# Fitting a minibinder to the phosphatase CheC

How does a small, highly acidic protein grip a surface where greasy side chains sit among charged and polar ones? It has to cover the hydrocarbon without stranding groups that need hydrogen bonds. That is our problem on the CheY-P phosphatase CheC from Planctomycetota, and we bring to it a 79-residue minibinder.

The target sequence, possibly a single domain, is: MSDNTHEHGVHLEILHQILSAATHEASAAMCRWTNGLITMSLDEVREIPLEAVSTEYDFGLDMLTMVVLTLNGEIGGSMILCFDEENGRDLAASLLCSKQRQTGDWTPLERSALCETGNILGCAYLNALTRLMSVDLVPSPPYFLQDYGASVLEQALMEQAALEDKVMICRTRFTRGDQELNWNVFFVPNSQMRQMMEDALHIDA

Our starting binder is: GDDDEDEDEDDIDDRFEEYKDRLRALIKNFDNPDELERLLDRIVDAREYLSGSGGVPEPQPYVVDDFMDQLIEELEKEA

Modelled complex:
């Protein structure tokens, strides 16, 4: 009993270290993309039952603005970048050198600026994971959508839930200077990526 | 994918240079050329960081085509 509990705790901690290193690379890319304004840090890596996701992550009743992409290969996963609308509009305006936040429907250029932000983050995560795990990964083109965050996150997790008792979720938070933003990026590895990360760590142990 | 569908890094670099040339030509005719030059500089810097000049030895090639297409389309409407 104690050996099983100890080994499980060590696996989660080692996975946290790998994802923290990948988040550090993504933070550097984000910092460059936003001209020094935005940085990121890994908040948590968790394994929870799929049905607990809506309880653990309260997205409220409002629709969110999101950018979604996948990392594809023998292993991979999904990235989901979530904004409230106000912060998404402020980021788009800052990136596009606009003096004012836009209102009304999202313009194609605003959507593309947020998708490019997602692409930059995805590539930074991909580069770090490829180096750490010695595998080839290819990012999908990102896409912009507005939907309920719980629905999107649960859909991304369903493939893990079909194969595992619990799903793995990685959440990263954003800051502007000392101020925490109401943004999140979720990384949802597929089951093959989880297995490869665990196998690589056991080989070195 | 098949090996025949992998893009060559030289092809990606050539397309990016074409995008830069097209944007610089459009910027000359715009009301706020300095701001658009700074935007282009950030795109170049991000691409160089992610493609091999940044913190990784041999990254996957960074492709920015969709954003560049949309930016050029918007600037051409304004011209």
């Amino acid at each position: 009993m104690s050996d099983n509990t100890h080994e499980h705790g060590v696996h989660l901690e080692i996975l946290h270290q790998i994802l923290s290193a990948a988040t550090h690379e993504a933070s550097a890319a984000m910092c460059r993309w936003t001209n020094g304004l935005i940085t990121m840090s890994l908040d948590e890596v968790r394994e929870i039952p799929l049905e607990a996701v809506s309880t653990e992550y309260d997205f409220g009743l409002d629709m969110l603005t999101m950018v979604v992409l996948t990392l594809n290969g023998e292993i991979g996963g999904s990235m989901i970048l979530c904004f409230d609308e106000e912060n998404g509009r402020d980021l788009a305006a800052s990136l596009l050198c606009s003096k004012q936040r836009q209102t009304g429907d999202w313009t194609p250029l605003e959507r593309s600026a947020l998708c490019e932000t997602g692409n930059i983050l995805g590539c930074a995560y991909l580069n770090a994971l490829t180096r750490l795990m010695s595998v080839d990964l290819v990012p999908s083109p990102p896409y912009f959508l507005q939907d309920y965050g719980a629905s999107v996150l649960e859909q991304a997790l369903m493939e893990q839930a079909a194969l595992e008792d619990k799903v793995m979720i990685c959440r990263t938070r954003f800051t502007r200077g000392d101020q925490e933003l109401n943004w999140n990026v979720f990384f949802v590895p597929n089951s093959q990526m989880r297995q490869m990360m665990e196998d690589a760590l056991h080989i070195d142990a | 994918g098949d090996d025949d569908e992998d893009e060559d890094e030289d092809d990606i670099d050539d397309r990016f240079e074409e995008y830069k040339d097209r944007l610089r030509a459009l910027i000359k005719n715009f009301d706020n050329p300095d701001e658009l030059e700074r935007l282009l500089d950030r795109i170049v810097d991000a691409r160089e960081y992610l493609s091999g000049s940044g913190g990784v030895p041999e990254p996957q090639p960074y492709v920015v085509d969709d954003f560049m297409d949309q930016l050029i389309e918007e600037l051409e409407k304004e011209a």

Every structure and binding effect here comes from a computer model's assessment of the interface, with nothing measured. We compare each variant with the parent, the best design so far.

## 1. p.Pro61Leu

We begin in the binder's third helix, where Pro61 has no lasting contact with CheC. With leucine here, predicted binding is stronger.

Leucine makes no lasting contact either, but the pose shifts. The binder's Ala46, Tyr49 and Leu50 gain the target's Ile120, Ala124 and Asn119, respectively, while its Asp45 loses a salt bridge to target Arg32. Perhaps removing proline lets the helix settle differently. This becomes the parent.

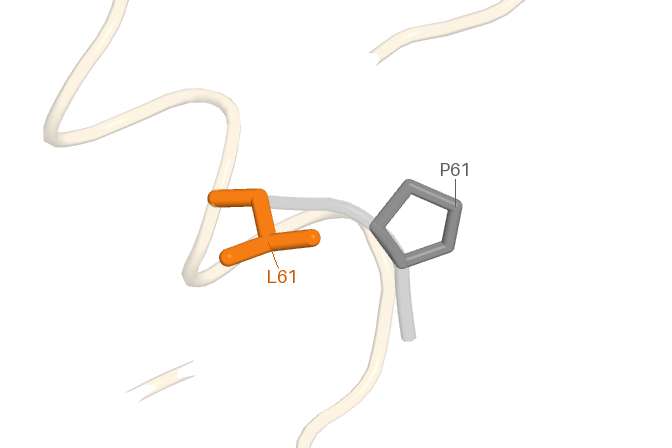
The p.Pro61Leu swap, old binder overlaid on the new pose, with the old side chain gray, the new one orange and no target residue (otherwise blue) near enough to draw. Dashes in these pictures mark polar contacts in a single prediction; the discussion ignores those that don't recur across predictions.

## 2. p.Arg42Phe

Arg42, in the binder's second helix, hydrogen-bonds to the backbone of target Trp33 and Leu95 and lies against Trp33 and Asn35. Phenylalanine is predicted to destabilize the complex severely.

The ring reaches the target's Arg32 and Trp33 but cannot donate those hydrogen bonds, which probably explains much of the loss. We keep arginine.

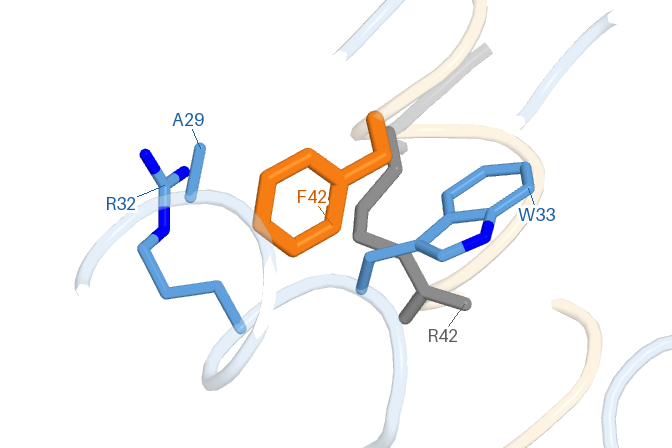
The p.Arg42Phe swap near target Ala29, Arg32 and Trp33, old binder overlaid on the new pose.

## 3. p.Pro59Gln

Pro59, early in the binder's third helix, only grazes target Pro141. The glutamine variant is superior by the score.

Gln59 rests against Pro141 and hydrogen-bonds to the backbone of target Pro139. A flexible amide seems to suit this proline-rich loop, whose carbonyls can accept such bonds. We carry it forward.

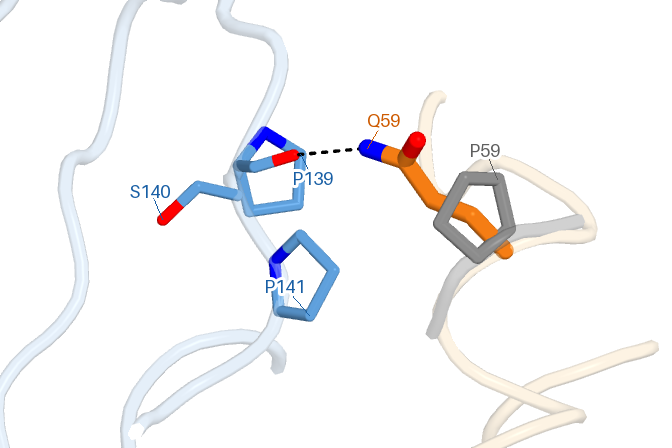
The p.Pro59Gln swap beside target Pro139, Ser140 and Pro141.

## 4. p.Asp66Glu

Further along that helix, Asp66 brushes target Ser112. With glutamate, predicted binding is essentially unchanged.

The longer acid still only brushes the serine, so its extra reach apparently buys nothing. The parent stands.

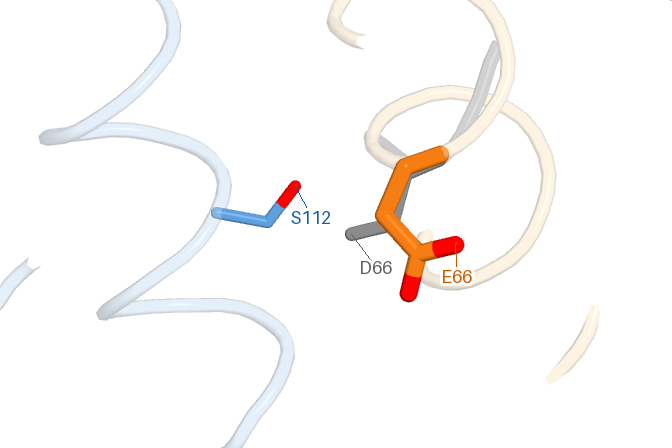
The p.Asp66Glu swap near target Ser112.

## 5. p.Glu74Ile

Late in the same helix, the binder's Glu74 leans on target Leu109. Put in isoleucine, and we have what is expected to be a weaker binder.

Isoleucine touches the same leucine, so the contacts don't explain the drop. Its branched side chain may suit the helix less well. Glutamate stays.

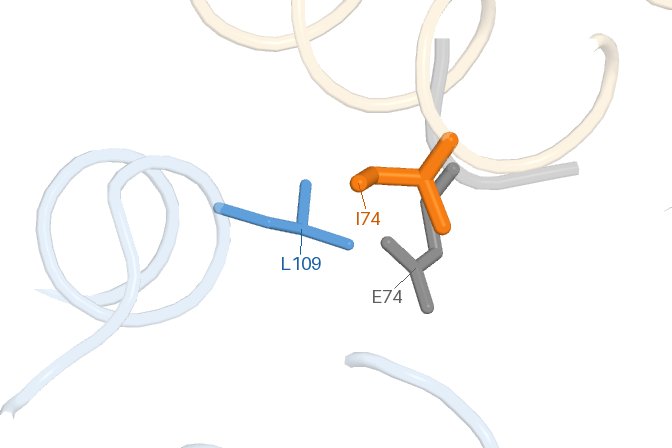
The p.Glu74Ile swap next to target Leu109.

## 6. p.Gly54Pro

Now to the loop joining the binder's second and third helices, where Gly54 skims target Asn127. Proline is predicted to stabilize the complex.

It makes only glancing contact with the target's Leu126 and Asn127. More plausibly, its ring helps by restraining a flexible loop. This is our new parent.

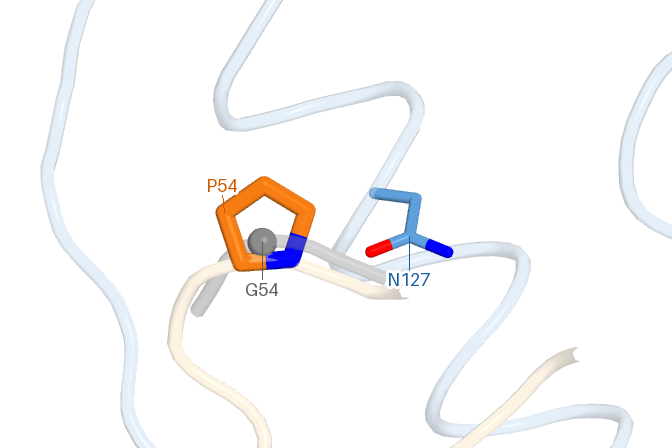
The p.Gly54Pro swap near target Asn127.

## 7. p.Phe30Thr

Phe30 sits in an earlier binder loop, without persistent target contact. The threonine variant is about level by the score.

Threonine also stays clear of CheC. Elsewhere, binder Asn32 gains a hydrogen bond to the backbone of target Cys97, to no evident benefit. We retain Phe30.

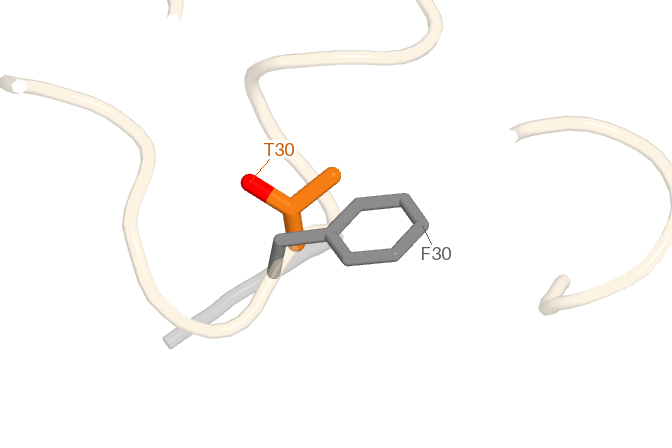
The p.Phe30Thr swap, with no target residue near enough to draw.

## 8. p.Phe67Tyr

Phe67, in the binder's third helix, nestles among the target's Trp33, Leu96, Leu109, Ser112 and Ala113, with a backbone hydrogen bond to Ser112. With tyrosine, predicted binding is far weaker.

The pose shifts, and the ring ends up against target Asn119 and Pro142. The likely lesson is that its former, largely nonpolar pocket cannot accommodate an added hydroxyl. We keep phenylalanine.

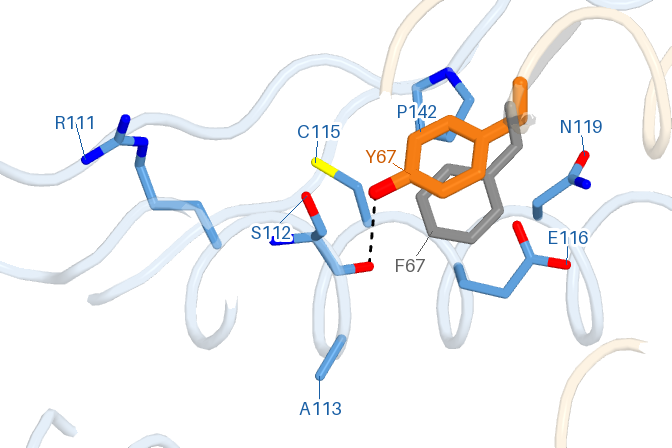
The p.Phe67Tyr swap near target Ser112, Glu116, Asn119 and Pro142, old binder overlaid on the new pose.

## 9. p.Leu50Ile

Back in the binder's second helix, Leu50 lies against target Cys123. Its isomer, isoleucine, leaves predicted binding about the same.

Ile50 keeps Cys123 and adds target Asn119, suggesting that either hydrocarbon shape covers this patch adequately. Leucine remains.

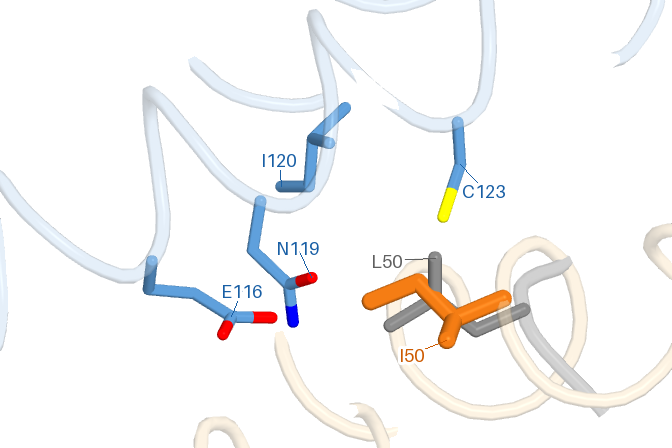
The p.Leu50Ile swap near target Asn119, Ile120 and Cys123.

## 10. p.Val64Thr

Val64, in the binder's third helix, rests on target Glu116. Threonine is expected to give a comparable binder.

It keeps that contact and adds side-chain and backbone hydrogen bonds to Glu116. These may only repay the cost of taking polar groups out of water. We stay with valine.

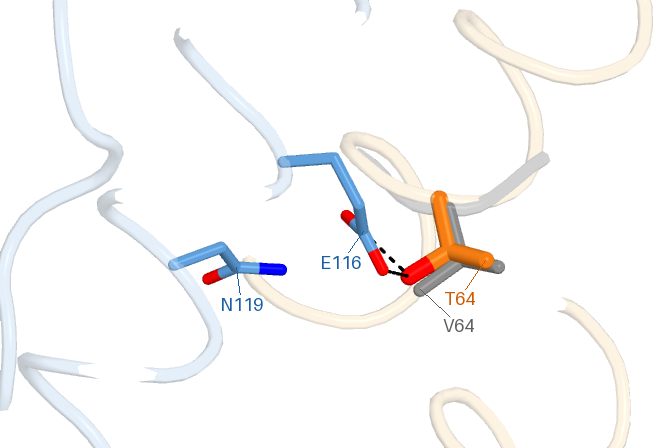
The p.Val64Thr swap beside target Glu116 and Asn119.

## 11. p.Gln70Phe

On the same helix, Gln70 touches target Leu109. When we substitute phenylalanine, predicted binding hardly moves.

The ring spreads across the target's Pro108, Leu109 and Ser112, so a broader contact need not be a more favorable one. The parent is unchanged.

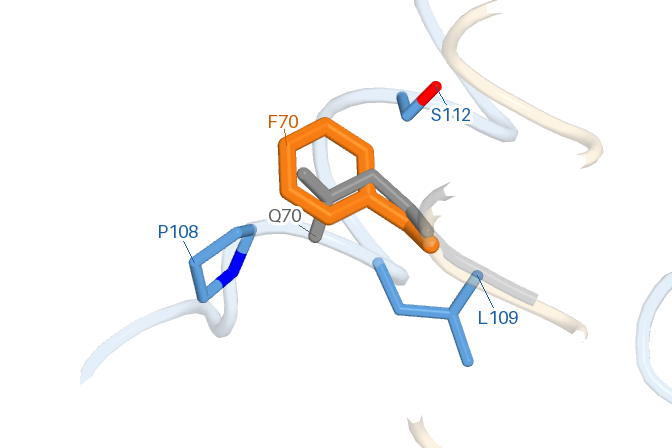
The p.Gln70Phe swap against target Pro108, Leu109 and Ser112.

## 12. p.Gly55Ala

In the binder's connecting loop, Gly55 lightly touches the target's Leu137, Val138 and Pro139. Alanine is predicted neither to stabilize nor to destabilize the complex appreciably.

It meets target Leu126 and Thr130, perhaps trading one modest contact for another. Glycine stays.

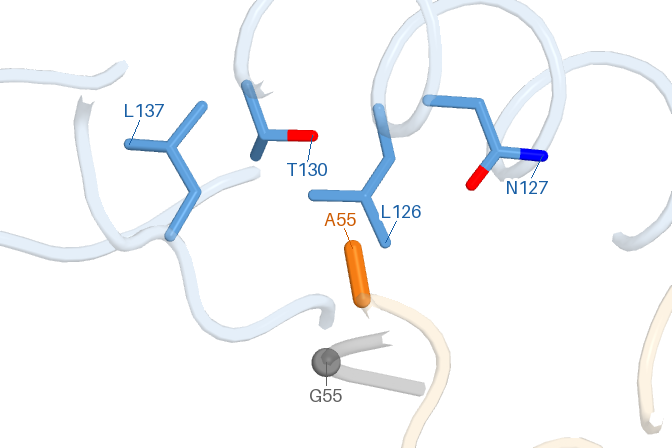
The p.Gly55Ala swap near target Leu126, Asn127, Thr130 and Leu137.

## 13. p.Phe67Leu

We return to the binder's Phe67, seated between target Trp33, Leu96, Leu109, Ser112 and Ala113. The leucine variant roughly matches the parent by the score.

Leu67 keeps Trp33, Ser112 and Ala113, loses both leucines and adds target Glu116. Binder Arg42 gains a hydrogen bond to the target backbone, while Gln59 loses one. Taken with tyrosine, this suggests that the pocket needs a nonpolar occupant more than an aromatic one. Phe67 remains.

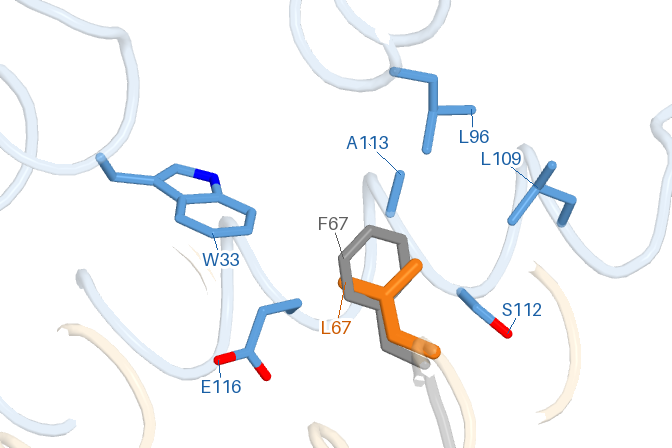
The p.Phe67Leu swap among target Trp33, Leu96, Leu109, Ser112, Ala113 and Glu116.

## 14. p.Gln70Asn

Here we shorten the binder's Gln70, which contacts target Leu109, to asparagine. Predicted binding is much as before.

Asn70 hydrogen-bonds to target Ser112 and the Pro108 backbone, while binder Phe67 loses its backbone bond to Ser112. Since a ring also makes little difference, this position looks permissive. We keep glutamine.

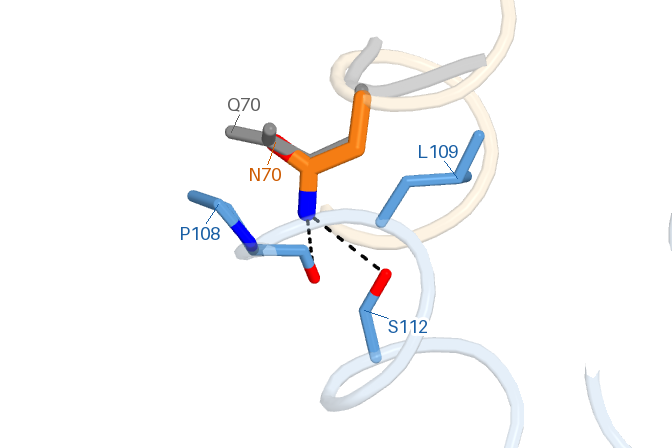
The p.Gln70Asn swap beside target Pro108, Leu109 and Ser112.

## 15. p.Ala46Leu

Ala46, in the binder's second helix, fits against target Trp33 and Ile120. Leucine here is inferior by the score.

It keeps both contacts and reaches target Glu116, while binder Phe67 loses its backbone hydrogen bond to Ser112. The extra bulk may crowd a close-fitting spot. Alanine stays.

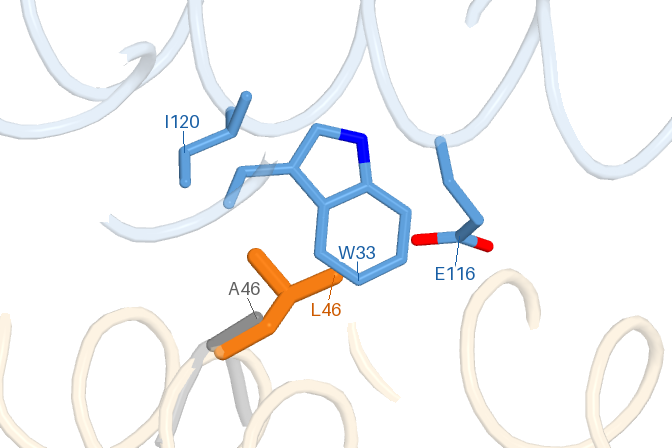
The p.Ala46Leu swap near target Trp33, Glu116 and Ile120.

## What CheC asks of a binder

Our best design combines p.Pro61Leu, p.Pro59Gln and p.Gly54Pro. Its predicted binding is far stronger than the starting binder's, and its interface is modelled with confidence.

Its sequence is: GDDDEDEDEDDIDDRFEEYKDRLRALIKNFDNPDELERLLDRIVDAREYLSGSPGVPEQQLYVVDDFMDQLIEELEKEA

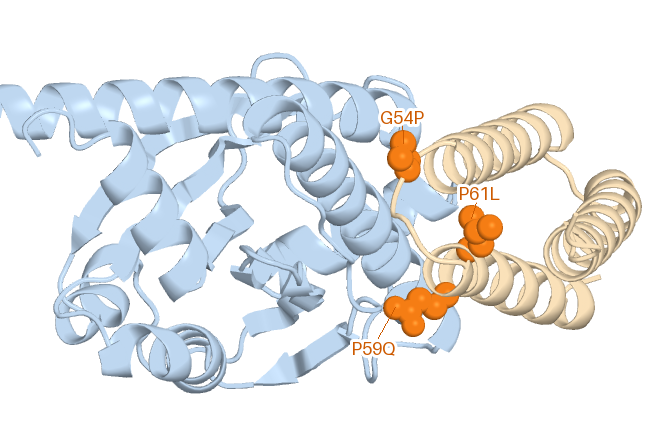
The final complex, target pale blue and binder pale orange, with side chains that differ from the start shown as orange spheres.

The predictions favor a nonpolar core flanked by hydrogen bonds. Binder position 67 wants phenylalanine or leucine in the pocket by target Trp33 and Ala113. Position 46 does better with small alanine against Trp33 and Ile120, and position 50 takes leucine or isoleucine over Cys123. On the flanks, the binder's Arg42 bonds to the backbone of target Trp33, and its Gln59 to that of Pro139.

Leucine at binder position 61 and proline at 54 are also favored, probably for their effect on the backbone. Positions 64, 66 and 70 tolerate the alternatives tried, without predicted gain.

Finally, the predictions argue strongly against tyrosine at 67 and phenylalanine at 42, and also against leucine at 46 and isoleucine at 74. On this surface, extra hydrocarbon or an extra hydrogen bond does not by itself improve predicted binding.